# Fitting a helical minibinder to YbeY

How does a small protein cover a surface that is oily in one place and charged right next door? That is the problem posed by this site on the endoribonuclease YbeY from Similichlamydia, where phenylalanines and leucines lie among acids and amides. Burying the nonpolar groups is generally favorable, but polar groups that lose their water need new partners.

The target sequence: MLLVTVENSQRDLVLCFRDLPTLVKRVLREVRVSASSVTLYFADIESICQLHAQFFGDPFPTDCISFPLHDHCSPPFRCSLLGEIFICPRTAVDYAQEKGKDPYEEVLLYLVHGLLHLSGFEDQSSKGRDAMLLKQEKIVSILLEQNLTLKPKVRVETLSESFSLLRI

The starting 72-residue minibinder: MKKLIKILKRIARKQKNVLKRLNKRLKKAEKAGDKKATKKAKYLIKTNGGFKAFDATKLQELIEKLEKEANQ

Here is the predicted structure of the unmutated complex.
Amino acid sequence: MLLVTVENSQRDLVLCFRDLPTLVKRVLREVRVSASSVTLYFADIESICQLHAQFFGDPFPTDCISFPLHDHCSPPFRCSLLGEIFICPRTAVDYAQEKGKDPYEEVLLYLVHGLLHLSGFEDQSSKGRDAMLLKQEKIVSILLEQNLTLKPKVRVETLSESFSLLRI
Amino acid sequence: MKKLIKILKRIARKQKNVLKRLNKRLKKAEKAGDKKATKKAKYLIKTNGGFKAFDATKLQELIEKLEKEANQ
Repeated sequence: MLLVTVENSQRDLVLCFRDLPTLVKRVLREVRVSASSVTLYFADIESICQLHAQFFGDPFPTDCISFPLHDHCSPPFRCSLLGEIFICPRTAVDYAQEKGKDPYEEVLLYLVHGLLHLSGFEDQSSKGRDAMLLKQEKIVSILLEQNLTLKPKVRVETLSESFSLLRI
Repeated sequence: MKKLIKILKRIARKQKNVLKRLNKRLKKAEKAGDKKATKKAKYLIKTNGGFKAFDATKLQELIEKLEKEANQ
């Protein structure tokens, strides 16, 4: 049984998390990983830039940053804590606007990319990068065919009227 | 910022536990003279599963930087 924990601190893209547990489980099945938990942070651009600068020496925004919390090298494996992923929907929105693409497909790609990193895929070598890109495309295609996305499926009009601002 | 600090502290605690397990594995492999297991454990400790992003020192430095900024 997989527990997917989600924290959302951004308003750049309206996301629906209803299918997220099924989505993540489908990705992990494709790469033959079994985990008890994973945590996803949909982060604002300020937070992702601070992480990117600290760990990569580059303050520019990035699509996602992954923190693996297991001790396995490559699939197949079974673990308790898979890890934690920070995803920046603003980066997806900006890229999609620039390239005339769907931001929901782009943020889905970021999530799949992060899950592959947690699963031990690497993109530092050219062979690793090519294999990872091919796997990402295959998985994203499967998810889209099954309508497993982060796109809103119900009306979201009530979100603007019901909440006091909470600063965290 | 306070929420990010809390999240990063939680990640740092979990990374410390992973590093504890890897160091135990390394010591066991070294005592047994198992060169293959020793190399694997050293690799995982250095990269925490193949990622350069895992660096407990850099994570702790970021936490301290953010705490200092939040208190000013």

The binder's first helix runs across YbeY's strands toward a loop carrying Asp71, while its second reaches from that loop to a target helix carrying Leu51, Gln54 and Phe55. All structures and binding effects here are computed predictions, and experiments might disagree.

Each design is made from the best one so far, called the baseline. Replacements are always in the binder.

## Lys14→Arg

Would ordering Lys14→Arg get us a better binder? No, the prediction is an equivalent one. In the first helix, lysine lies against target Leu69 and Leu81 and forms a salt bridge with Glu84. Arginine, also long and positive, does the same. The starting design remains the baseline.

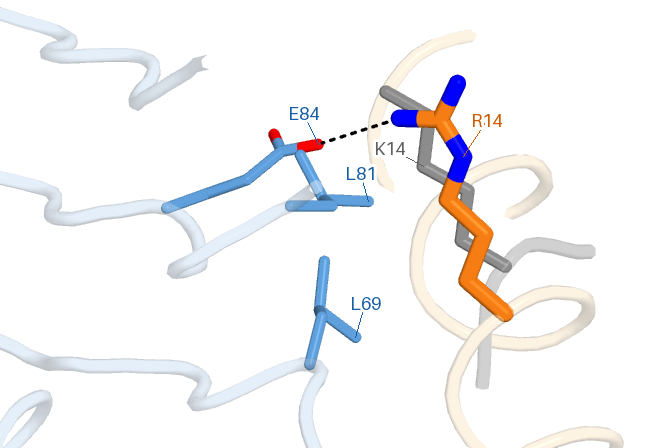
Lys14→Arg, with the old side chain in gray, the new one in orange, and target Leu69, Leu81 and Glu84 in blue. Throughout, dashed lines are the polar contacts of just the one model drawn; some don't hold up in repeat predictions, and the text doesn't count them.

## Ile11→Leu/Lys14→His/Leu66→Ile

Is it true that this design and the baseline bind about equally? No, it is predicted to bind worse. In the baseline, Ile11 rests on target Phe67, Glu84 and Phe86, Lys14 pairs with that glutamate, and second-helix Leu66 grazes target Gln50. The variant cannot be placed reliably, so its contacts are unknown. A mostly neutral histidine could forfeit the salt bridge, but no single replacement can be blamed.

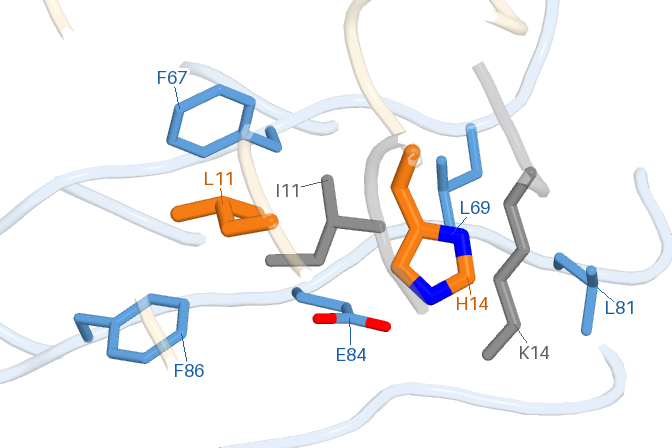
Ile11→Leu and Lys14→His with target Phe67, Leu69, Leu81, Glu84 and Phe86.

## Leu8→Tyr

Does Leu8→Tyr improve affinity? No, predicted affinity is steady. Tyrosine keeps this first-helix position against target Leu51, reaches Phe86 and hydrogen-bonds to Gln50. However, binder Leu4 loses its packing on target Ser47 and Phe86, so gains and losses may cancel. Leucine stays.

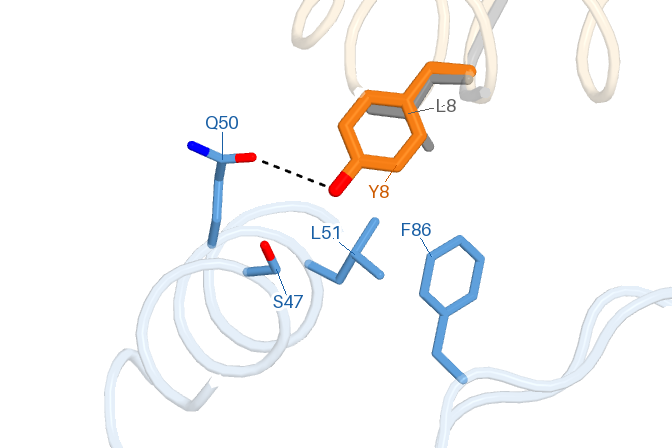
Leu8→Tyr with target Ser47, Gln50, Leu51 and Phe86.

## Leu62→Ile

Could Leu62→Ile give a tighter hold? No, the modelled hold stays similar. From the second helix, leucine touches target Leu51 and Gln54, whereas isoleucine touches Gln54 and Phe55. Trading one nonpolar neighbor for another looks like an even exchange, and the baseline stands.

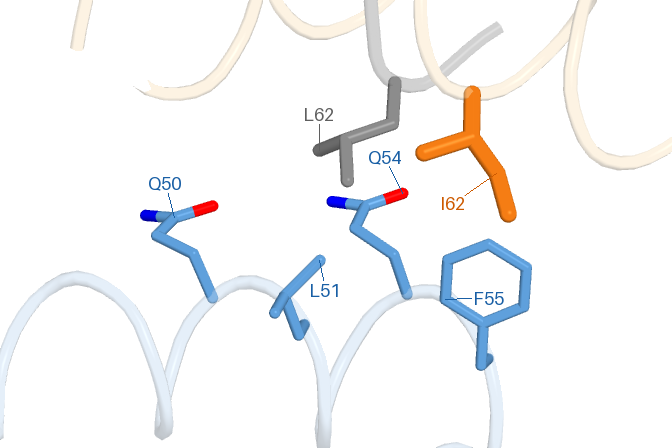
Leu62→Ile with target Gln50, Leu51, Gln54 and Phe55.

## Leu4→Val

What does Leu4→Val do to binding? Predicted binding is reduced. Near the start of the first helix, leucine sits against target Ser47 and Phe86; valine meets Ile48 instead. The shorter side chain probably cannot reach the aromatic ring, and a new salt bridge from binder Lys52 to target Asp123 apparently fails to compensate.

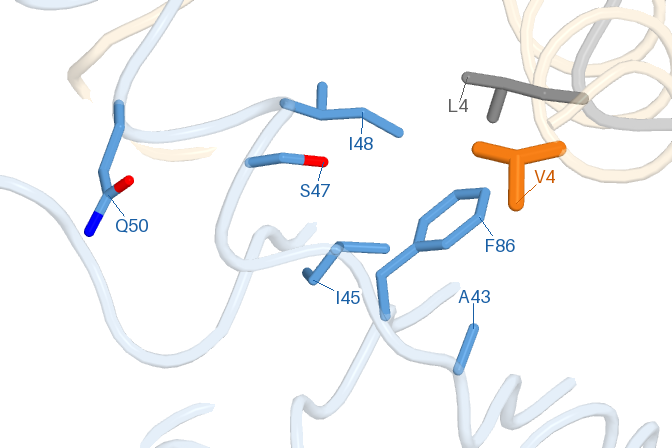
Leu4→Val with target residues including Ser47, Ile48 and Phe86.

## Leu4→Gln/Gln15→His/Glu61→Gln

Would these three replacements make a better binder? No, a far worse one is predicted, with no dependable bound structure. In the baseline, Gln15 and Glu61 only brush target Leu69 and Gln54, respectively. That makes a polar group in place of Leu4, beside target Phe86, the natural suspect, although this design does not isolate it.

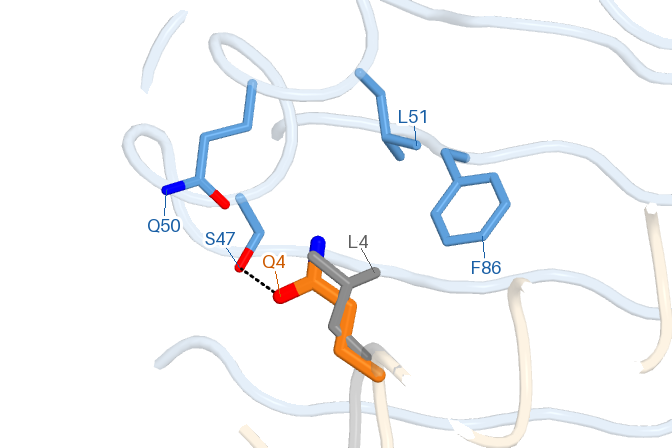
Leu4→Gln with target Ser47, Gln50, Leu51 and Phe86.

## Phe51→Gln

Do the Phe51→Gln design and the baseline bind about equally? No, the variant is predicted to bind better. The second-helix phenylalanine leans on target Pro68, while glutamine only skims Ser66, Pro68 and His117. The contacts do not explain the gain, though a smaller, polar side chain may suit this partly polar spot. Gln51 joins the baseline.

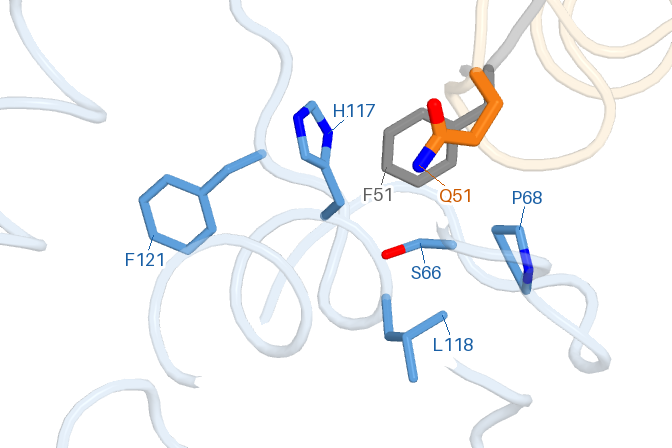
Phe51→Gln with target Ser66, Pro68, His117, Leu118 and Phe121.

## Arg21→Lys/Ala53→Ser

Does this pair raise affinity? No, computed affinity holds level. Lysine preserves arginine's salt bridge from the first helix to target Asp71. In the second helix, alanine's packing against target Phe55 gives way to serine's faint contact with Phe55 and Phe56. Both changes are chemically modest, and neither is kept.

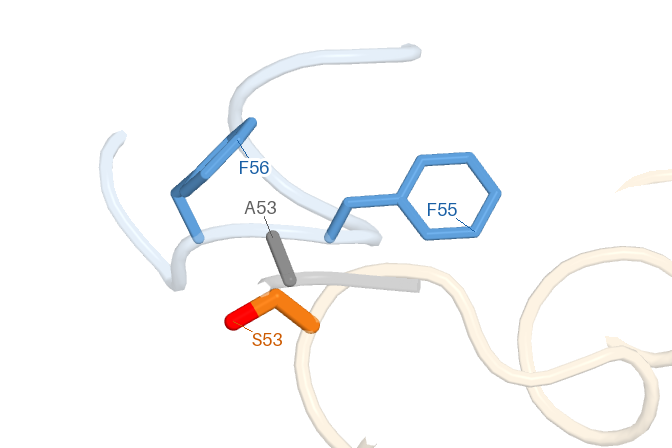
Ala53→Ser with target Phe55 and Phe56.

## Gln15→Asn/Asn23→Tyr

Could these first-helix replacements tighten the hold? No, a looser hold is predicted. Gln15 lightly touches target Phe67 and Leu69, and asparagine is just as marginal beside Pro68 and Leu69. Binder position 23 has no lasting target contact in either form. The contacts leave this loss unexplained.

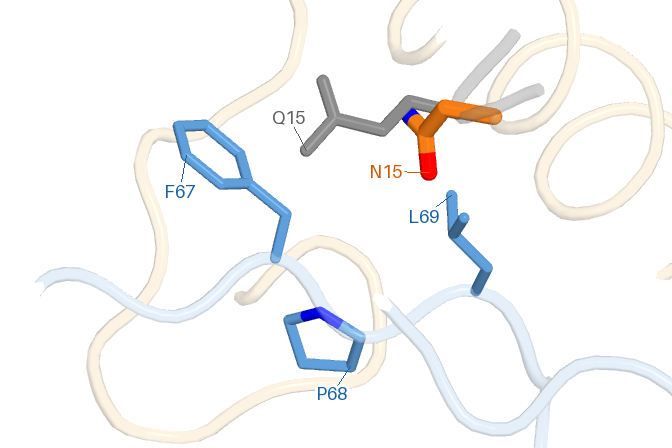
Gln15→Asn with target Phe67, Pro68 and Leu69.

## Leu4→Arg

What is the consequence of Leu4→Arg? Predicted binding is greatly reduced. Arginine hydrogen-bonds to target Ser47 and Gln50 but gives up leucine's contact with Phe86. Together with the valine and glutamine designs, this suggests that the position needs a nonpolar side chain of sufficient reach, and that hydrogen bonds are a poor substitute.

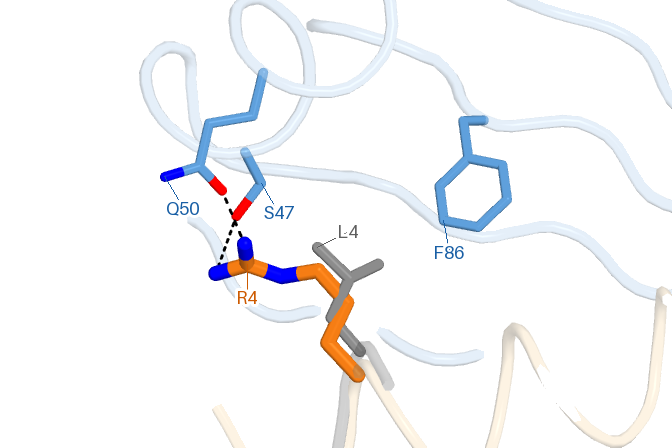
Leu4→Arg with target Ser47, Gln50 and Phe86.

## Leu62→His

Would ordering Leu62→His get us a better binder? No, a worse one is expected. Histidine hydrogen-bonds to the backbone of target Gln54 and meets Phe55, but leaves Leu51. Isoleucine also leaves that target leucine, without penalty, so histidine's polarity or shape is a likelier cause than the lost contact alone.

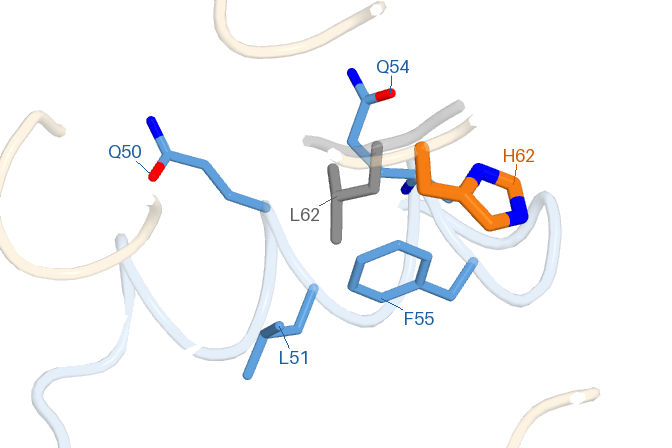
Leu62→His with target Gln50, Leu51, Gln54 and Phe55.

## Lys40→Leu/Leu44→Tyr/Leu62→Ala

Does this second-helix trio bind about as well as the baseline? No, it is predicted to bind worse. Leu40 loses lysine's contact with target Cys73. Tyr44 keeps leucine's contact with that cysteine but not with target His72, and Ala62 retains target Gln54 but not Leu51. Packing thins at both ends of the helix, and any of these losses could contribute.

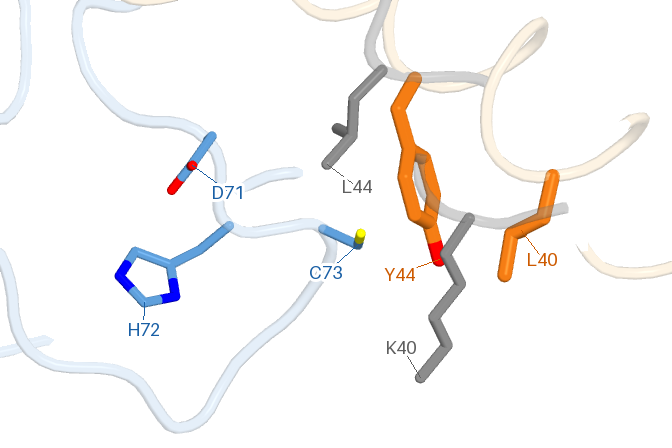
Leu44→Tyr and Lys40→Leu with target Asp71, His72 and Cys73.

## Gln51→Asp/Lys52→Tyr/Leu62→Ala

Does this combination improve affinity? No, predicted affinity is about the same, and the baseline stands. Asp51, like glutamine, only grazes target Ser66 and His117, while Tyr52 drops a faint contact with target Gln124. Ala62 again keeps only target Gln54. Alanine therefore seems tolerable here, perhaps helped by binder Leu4 now covering target Leu51.

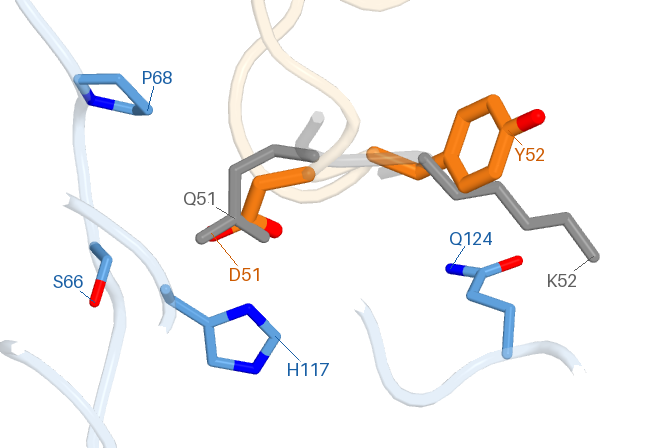
Gln51→Asp and Lys52→Tyr with target Ser66, Pro68, His117 and Gln124.

## Leu22→Asn

Could Leu22→Asn strengthen the hold? No, the modelled hold loosens. Late in the first helix, leucine lies against target Asp71, which asparagine scarcely reaches. Binder Arg25 also loses its hydrogen bond to that aspartate's backbone. Although its neighbor is charged, leucine may provide a shape that helps seat the loop.

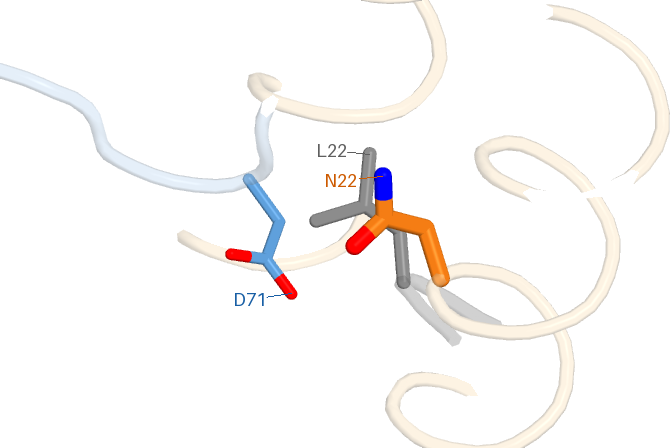
Leu22→Asn with target Asp71.

## Lys14→Arg/Asn48→Arg/Asp55→Asn

How does binding respond to these three replacements? It is predicted to be enhanced, and all three enter the baseline. Arg14 keeps target Leu69 and the Glu84 salt bridge, though not Leu81. In the second helix, position 48 goes from brushing target Pro68 to resting on Asp71, and position 55 goes from skimming target Phe55 to packing against Phe55 and Phe67.

The binder also shifts: its Gln15 gains a hydrogen bond to the backbone of target Pro68, while its Arg21 loses the salt bridge to target Asp71. Adding positive charge near an acid and removing negative charge beside aromatic rings both make chemical sense. Lys14→Arg made little difference alone, which points toward the other two without separating their effects.

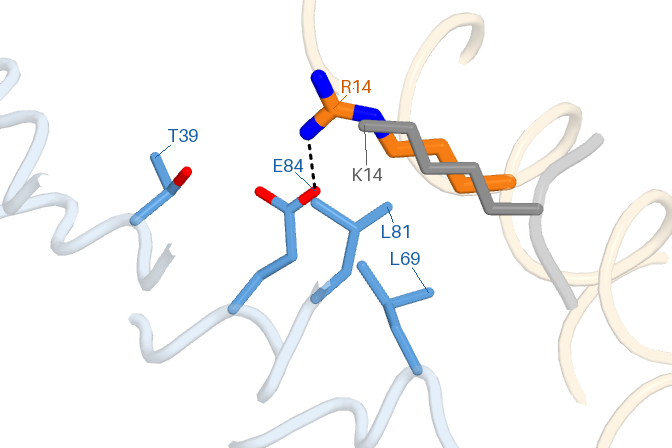
Lys14→Arg with target Thr39, Leu69, Leu81 and Glu84.

## Leu22→Lys

Would Leu22→Lys deliver a better binder? No, the prediction is a far worse one. Lysine lies against target Asp71 as leucine does, but forms no salt bridge. The binder moves, and its Ile7 and Ile11 lose contact with target Phe86 and Tyr41, respectively. As with asparagine, a polar replacement seems to unsettle the interface beyond its own position.

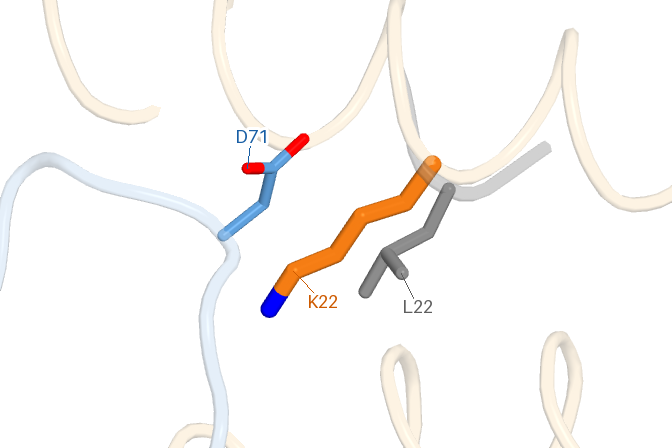
Leu22→Lys with target Asp71, the old binder overlaid on the new pose.

## Gln15→Ser/Asn23→Tyr

Is this design about equal to the baseline? No, it is predicted to bind better, and both replacements are kept. Serine gives up glutamine's hydrogen bond to the backbone of target Pro68 and only brushes Leu69. Position 23 still has no stable target contact, while binder Arg14 regains target Leu81.

These contacts do not clearly explain the gain. Tyr23 also appears in the less favorable design with Asn15, so the difference may lie in serine, the changed baseline or both.

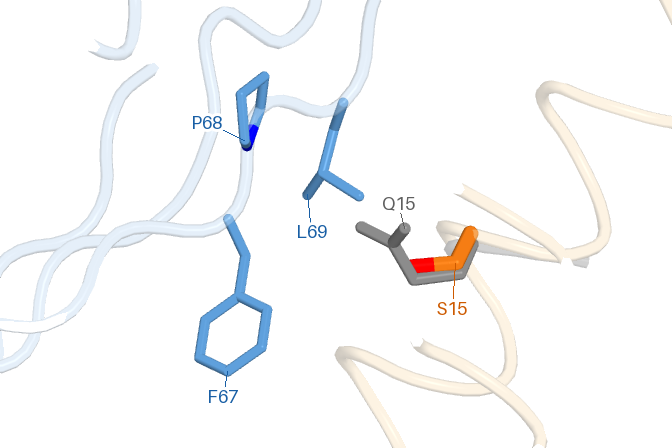
Gln15→Ser with target Phe67, Pro68 and Leu69.

## What YbeY wants from a binder

The best design carries Lys14→Arg/Gln15→Ser/Asn23→Tyr/Asn48→Arg/Phe51→Gln/Asp55→Asn. It is predicted to bind far better than the start, with a confidently modelled interface.

Its sequence: MKKLIKILKRIARRSKNVLKRLYKRLKKAEKAGDKKATKKAKYLIKTRGGQKAFNATKLQELIEKLEKEANQ

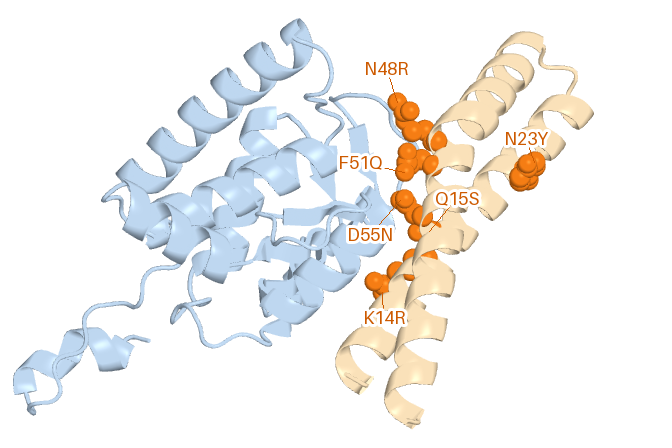
The final complex, with the target in pale blue, the binder in pale orange and side chains that differ from the start as orange spheres.

The predictions favor a nonpolar stripe along the first helix: leucine at 4, isoleucines at 7 and 11 over target Tyr41, Phe67 and Phe86, and Val18 and Leu22 against the target loop. Long, positive side chains flank it, with binder Lys3, Arg14 and Arg25 pairing with target Glu7, Glu84 and Asp71, respectively. Lysine serves about as well at 14 in the starting design.

On the second helix, Phe54, Asn55, Lys58 and Leu59 gather around target Phe55, and position 62 suits an aliphatic side chain. Glutamine is favored over phenylalanine at 51. Arg48, which ends up against target Cys73, is supported only as part of a combination, as are binder Asn55, Ser15 and Tyr23.

The predictions argue against a shorter or polar side chain at 4, asparagine or lysine at 22, and histidine at 62. At these positions, keeping a well-fitting nonpolar side chain appears to be worth more than adding a hydrogen bond or a complementary charge.